# Mutations in an antibody Fv modelled against a TACK group transcription elongation factor

The target is a transcription elongation factor from the TACK group of archaea, possibly a single domain of the full protein.

Target sequence: MCIVGRRRRKKIVKVYKPKIPKIFTCPVCGSKSLNITINRKDGNAYVKCANCKLEWSTNVKSYEETIDIYHKLFDEYIDRLE

The site spans strand residues N44, Y46 and E55 to T58, helix residues E76, Y77, D79 and R80, and loop residues V28, C29, A50 to L54, L81 and E82.

Starting Fv: VH: EVKLLESGGGLVQPGGSQKLSCAASGFPVSSYSMSWVRQAPGKGLEWIGEISVPNGETNYTPSLKDKFIISRDNAKNTLYLQMSKVRSEDTALYYCARGSALGLEYWGQGTTLTVSS VL: DIVMTQAAFSNPVTLGTSASISCRSSKSLFREGHATLLYWYLQKPGQSPQLLIYQVSRRLSGVPDRFSSSGSGTDFTLRISRVEAEDVGVYYCAQDSYSPLTFGGGTKLEIK

Binder residues are marked heavy or light, and residues without a chain label belong to the target. Numbering runs sequentially along each chain and follows no antibody scheme. All structures and outcomes described here are computed, and none has been measured. Each mutant is made from, and compared with, the current lead, which is initially the starting Fv.

## 1. Light D96P

The sequence containing light D96P is predicted to bind the target more loosely. In CDR-L3, light D96 forms a salt bridge with K53. Proline cannot supply that charge and also restricts the backbone, so either effect could be responsible. The mutant cannot be placed on the target with confidence, and the starting Fv remains the current lead.

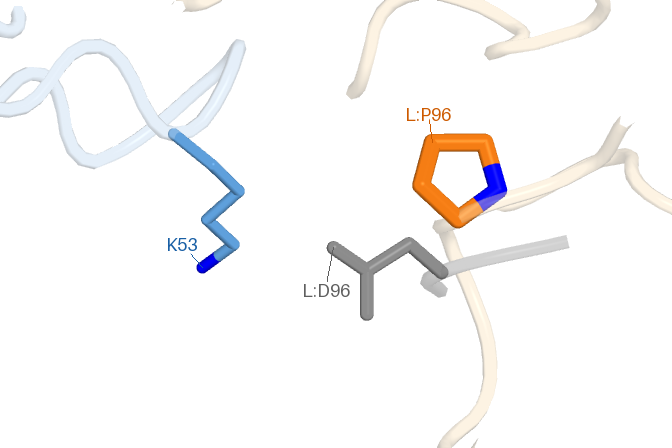
Light D96P beside K53, with the old side chain in gray, the new one in orange and target residues in blue, as in all close-ups. Each close-up shows one of several predicted models, with close polar atoms joined by dashes; only those that persist from model to model count as bonds in the text.

## 2. Heavy A101M

The heavy A101M variant is expected to engage the target less strongly than the current lead does. Heavy A101, in CDR-H3, sits against V28, L54 and Y77, and its backbone hydrogen-bonds to Y77. Methionine may be too long for this hydrophobic niche, although the modelled complex is too uncertain to show its contacts. Alanine stays.

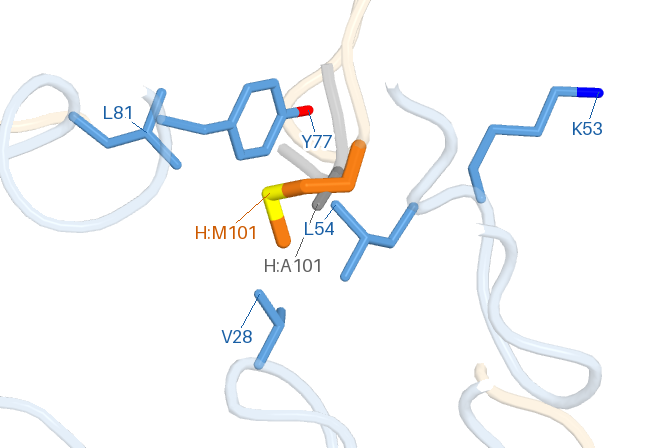
Heavy A101M with V28, K53, L54, Y77 and L81.

## 3. Heavy S100D

Per the model, heavy S100D probably boosts affinity by a large margin. The CDR-H3 serine only grazes K53, Y77 and L81, whereas aspartate packs against Y77, hydrogen-bonds to it and forms a salt bridge with R80. Nearby, heavy Y32 trades its packing on Y77 for a hydrogen bond to E76, heavy L102 reaches V28, and heavy A101 loses its backbone bond to Y77. Heavy R98 now lies close to the like-charged R80, a repulsion that the new carboxylate plausibly offsets. This mutant becomes the current lead.

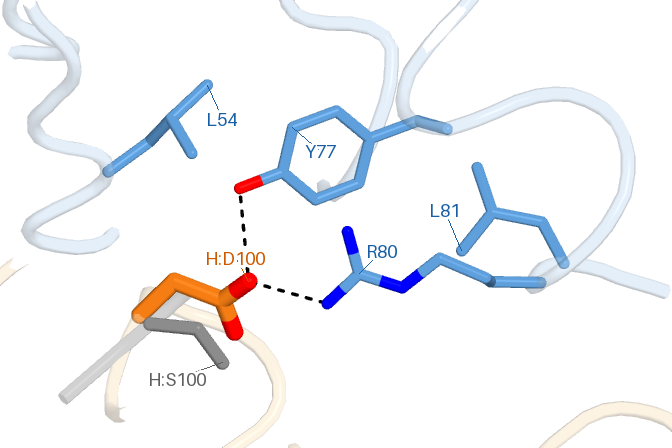
Heavy S100D with L54, Y77, R80 and L81.

## 4. Light L37G

Swapping in light L37G is predicted to leave the Fv a weaker binder. The CDR-L1 leucine rests on C52 and K53, while glycine makes no lasting contact. Also lost are the packing of light A35 on N51, that of light Y54 on V28, and the salt bridge between light D96 and K53. Leucine probably helps hold the lysine in position, and it is retained.

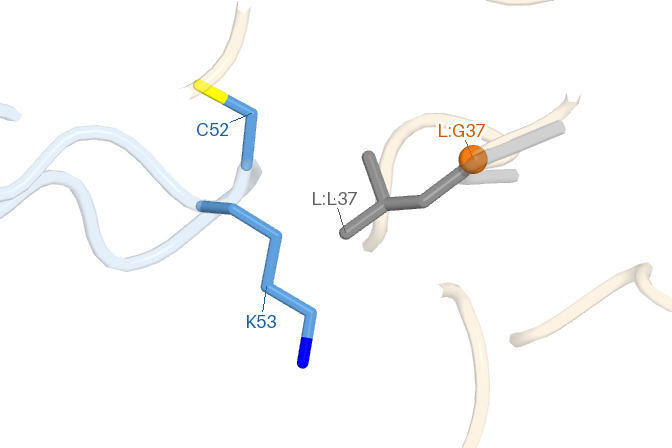
Light L37G with C52 and K53.

## 5. Heavy L102F and light A35V

Heavy L102F in CDR-H3, together with light A35V in CDR-L1, favors binding in the model. Phenylalanine touches the same residues as leucine: V28, Y77, R80 and L81. Valine likewise keeps alanine's backbone hydrogen bonding to N51 and its packing on N51 and C52. Elsewhere, heavy E105 loses contact with R80, light Y54 with V28, and light S61 with the D79 backbone.

No new partner explains the gain. A larger side chain may fill its space better, but this mutant alone cannot say which one. Both mutations enter the current lead.

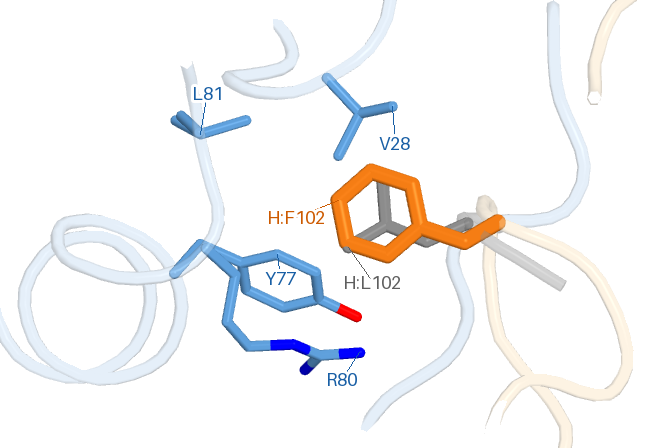
Heavy L102F with V28, Y77, R80 and L81.

## 6. Heavy E50P and light L37H

The sequence containing heavy E50P and light L37H binds more loosely in the prediction. Heavy E50, in CDR-H2, forms a salt bridge with K53, and proline has no stable target contact. Histidine keeps leucine's packing on K53 and adds C52, while light D96 gains a backbone hydrogen bond to K53. However, heavy F102 leaves L81, light H34 loses its bond to the A50 backbone, and light V35 loses its main-chain pairing with N51. Removing an acid beside K53 is a plausible cause, though the mutations are not separated. Neither is kept.

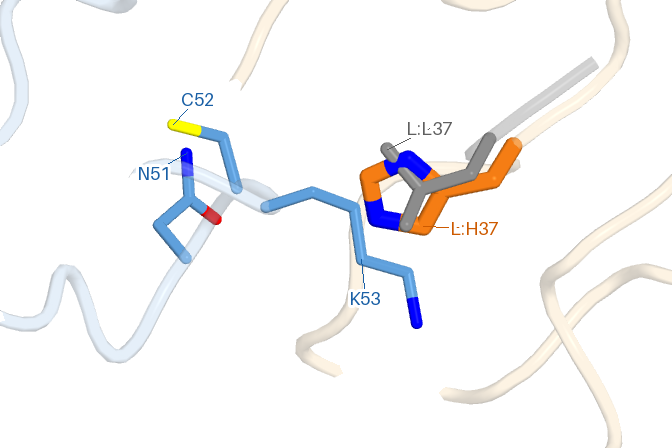
Light L37H with N51, C52 and K53.

## 7. Heavy D100S

The heavy D100S variant is computed to engage the target far less strongly than the current lead does. Serine touches Y77 but lacks aspartate's hydrogen bond to it and the salt bridge with R80. Heavy Y32 shifts from E76 back to Y77, heavy A101 recovers its backbone bond to Y77, and heavy F102 loses its packing on that ring. The reversal supports the inference that a carboxylate here organizes the contacts with the target helix. Aspartate stays.

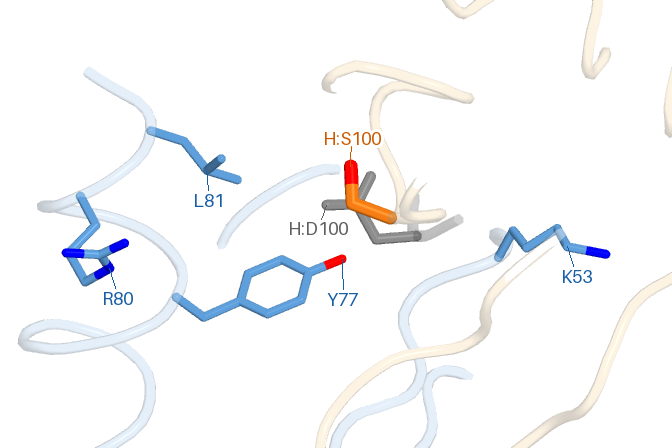
Heavy D100S with K53, Y77, R80 and L81.

## 8. Light Q55R and light R58I

Per the model, light Q55R with light R58I probably does little to alter affinity. Both lie in CDR-L2. Light Q55 only brushes V28, C29 and C52, but arginine in its place packs on C29 and hydrogen-bonds to the V28 backbone. Light R58 bonds to that same backbone in the current lead, and isoleucine makes no steady contact. One arginine appears to stand in for the other, and the pair is not adopted.

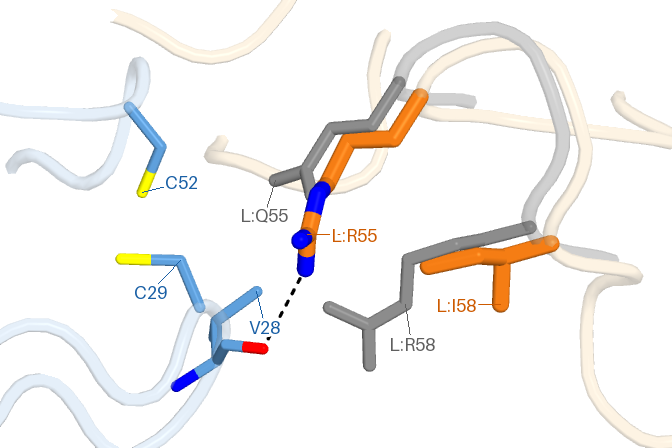
Light Q55R and light R58I with V28, C29 and C52.

## 9. Light S61K

Swapping in light S61K is expected to leave the Fv a stronger binder. In the current lead, this CDR-L2 serine hardly reaches R80 and E82. Lysine packs on both, hydrogen-bonds to the D79 backbone and forms a salt bridge with E82. Its length and positive charge seem well suited to the acidic C-terminal end of the target. This mutant becomes the current lead.

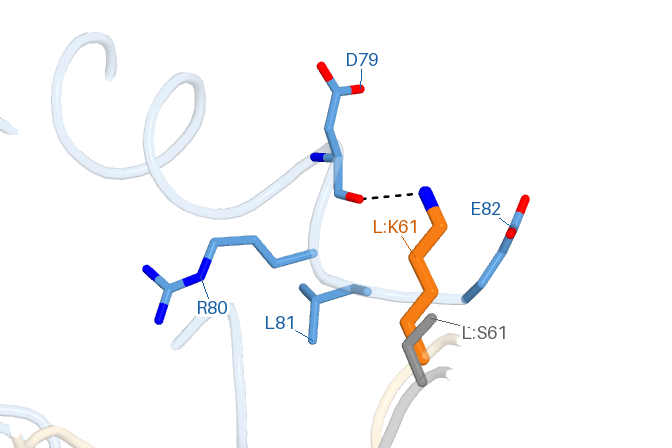
Light S61K with D79, R80, L81 and E82.

## 10. Heavy V53D

Heavy V53D, in CDR-H2, is predicted to disfavor binding. Valine lies across Y46, E55, W56 and S57 on the target's strands. Aspartate keeps Y46 and S57 and adds a hydrogen bond to S57, but gives up E55 and W56. A salt bridge between heavy E50 and K53 also appears. These polar gains apparently do not repay the lost packing, and a negative charge near E55 may add to the cost. Valine is retained.

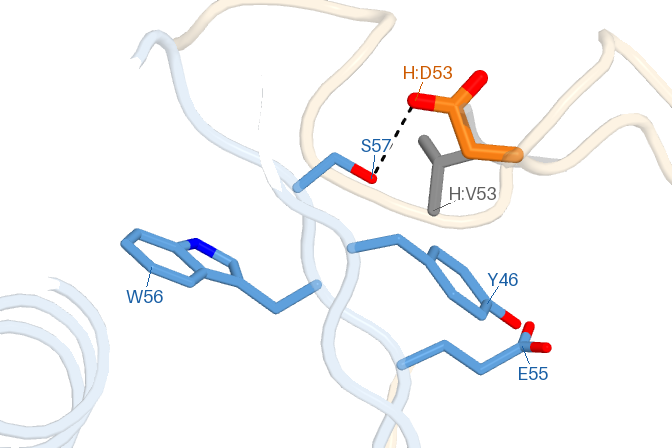
Heavy V53D with Y46, E55, W56 and S57.

## 11. Heavy V53H and heavy F102Y

The sequence containing heavy V53H and heavy F102Y is modelled as binding more loosely. Of valine's partners, histidine keeps only Y46. Tyrosine retains phenylalanine's contacts with V28, Y77 and R80, but exchanges L81 for a hydrogen bond to the R80 backbone. Heavy S52 gains a bond to E55, and heavy P54 reaches N44 and S57. Both mutations sacrifice packing, so either could account for the decline. The current lead stands.

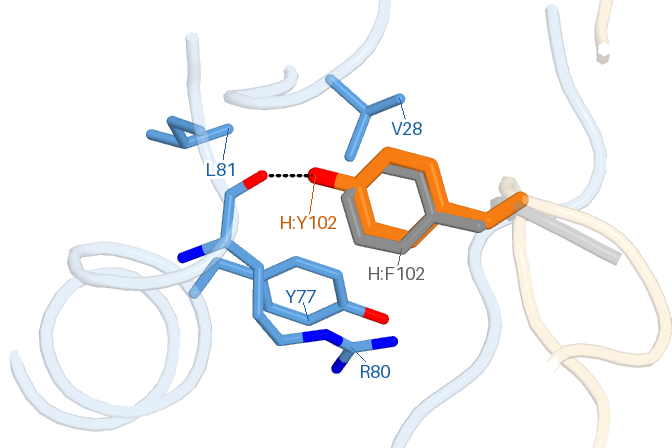
Heavy F102Y with V28, Y77, R80 and L81.

## 12. Heavy S31Q and heavy F102Q

The variant with heavy S31Q and heavy F102Q is expected to engage the target far less strongly than the current lead does. In CDR-H1, heavy S31 bonds to the S57 backbone through both its main chain and its hydroxyl. Glutamine keeps the main-chain pairing and packs on W56 and S57, but loses the side-chain bond. At heavy 102, glutamine holds only L81, abandoning V28, Y77 and R80.

Heavy S52 gains a bond to E55, while the bonds from heavy Y32 to R80 and from light R58 to V28 disappear. Losing the aromatic ring is likely costly, though its share cannot be separated here. Neither mutation is kept.

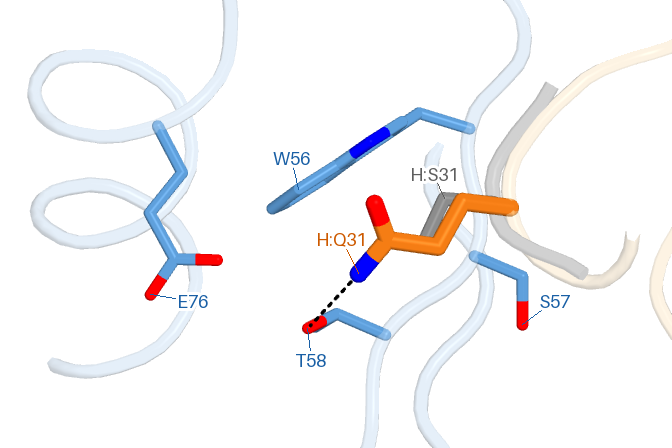
Heavy S31Q with W56, S57, T58 and E76.

## 13. Heavy Y32G and light R58K

Per the model, heavy Y32G with light R58K probably lowers affinity sharply. The CDR-H1 tyrosine packs on W56 and E76 and hydrogen-bonds to E76 and R80, linking strand and helix. Glycine merely grazes E55. Heavy S31 also loses its side-chain bond to S57, although heavy R98 gains a salt bridge with E76. Lysine preserves arginine's bond to the V28 backbone, so the missing tyrosine is the likelier cause, without being tested alone. Both mutations are discarded.

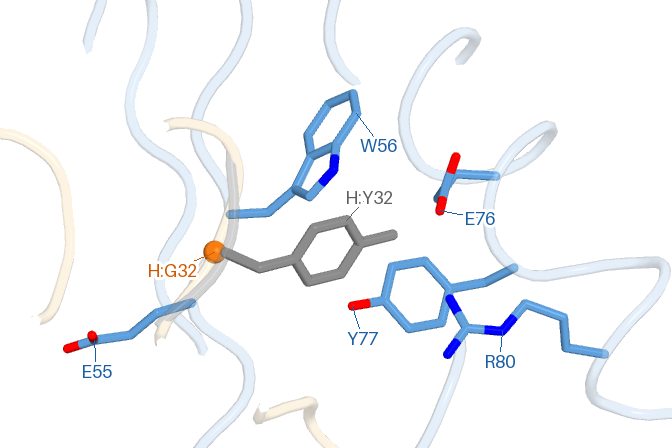
Heavy Y32G with E55, W56, E76, Y77 and R80.

## 14. Light G33D

Swapping in light G33D is predicted to leave the Fv about as good a binder as before. Glycine and aspartate alike make only glancing contact with A50 and N51. This CDR-L1 position seems too peripheral for the added charge to matter, and glycine stays.

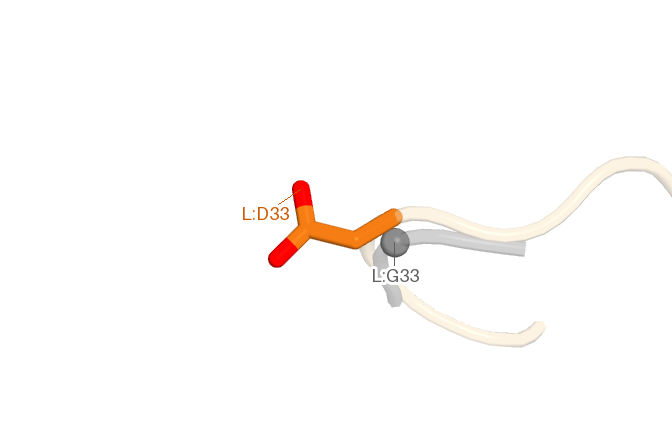
Light G33D, with no target residue close enough to be drawn.

## 15. Heavy S31R

Heavy S31R disfavors binding in the model. Arginine keeps the main-chain pairing with S57 and packs on W56, but loses serine's side-chain bond to the S57 backbone. Neighboring heavy Y32 also stops packing on E76. Glutamine lost the same hydrogen bond in mutant 12, which suggests that a short hydroxyl suits this strand better than a long side chain does. Serine is retained.

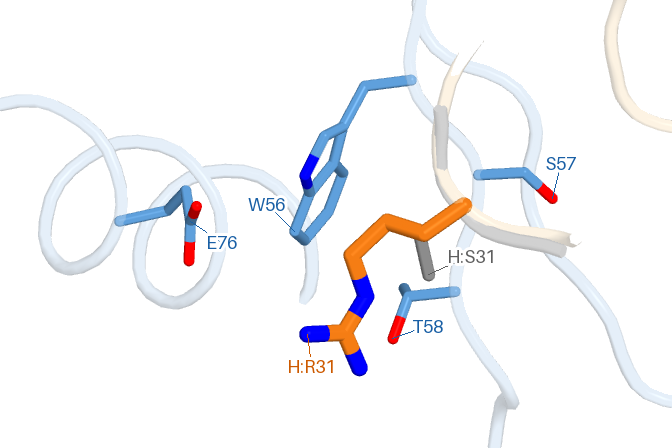
Heavy S31R with W56, S57, T58 and E76.

## 16. Light V35A

The sequence containing light V35A is computed to bind with essentially unchanged tightness. Alanine keeps valine's main-chain pairing with N51 and its packing on N51 and C52. It adds further backbone bonding to N51, and light R58 gains a bond to the C29 backbone. Because this reversal is neutral, heavy L102F probably supplied the gain in mutant 5. Valine remains in the current lead.

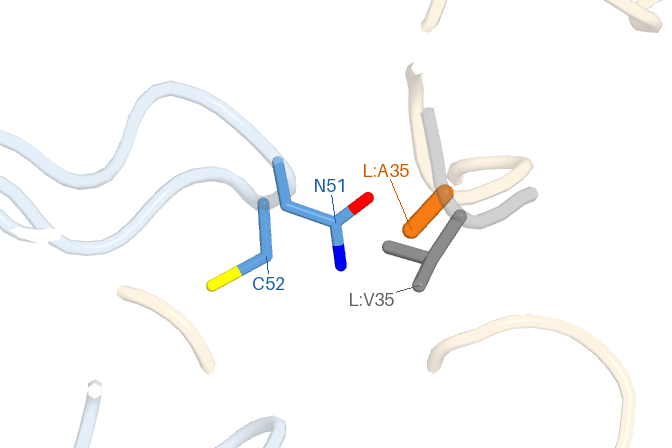
Light V35A with N51 and C52.

## The final design and what the target favors

The best design is mutant 9, which carries heavy S100D, heavy L102F, light A35V and light S61K. It is predicted to bind far better than the starting Fv, and its interface is modelled with confidence.

Final Fv: VH: EVKLLESGGGLVQPGGSQKLSCAASGFPVSSYSMSWVRQAPGKGLEWIGEISVPNGETNYTPSLKDKFIISRDNAKNTLYLQMSKVRSEDTALYYCARGDAFGLEYWGQGTTLTVSS VL: DIVMTQAAFSNPVTLGTSASISCRSSKSLFREGHVTLLYWYLQKPGQSPQLLIYQVSRRLKGVPDRFSSSGSGTDFTLRISRVEAEDVGVYYCAQDSYSPLTFGGGTKLEIK

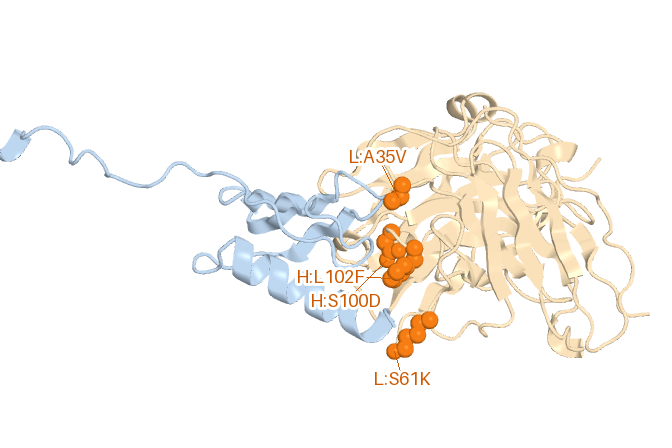
The final complex, with the target in pale blue, the binder in pale orange and side chains that differ from the start as orange spheres.

The predictions favor a binder that surrounds Y77 and R80. An aspartate at heavy 100 has the clearest support, joined by phenylalanine at heavy 102, a small alanine at heavy 101 and probably tyrosine at heavy 32. On the strands, they favor serine at heavy 31 to bond with the S57 backbone and a compact hydrophobic valine at heavy 53. K53 is best met by leucine at light 37 and an acid at light 96, and E82 by lysine at light 61. The V28 backbone accepts a hydrogen bond from a basic residue at light 55 or 58, while light 33 and 35 tolerate the changes tried.

The predictions argue against lengthening heavy 31 or 101, trading packing for polarity at heavy 53 or 102, replacing packed side chains with glycine, and putting proline in place of the acids near K53.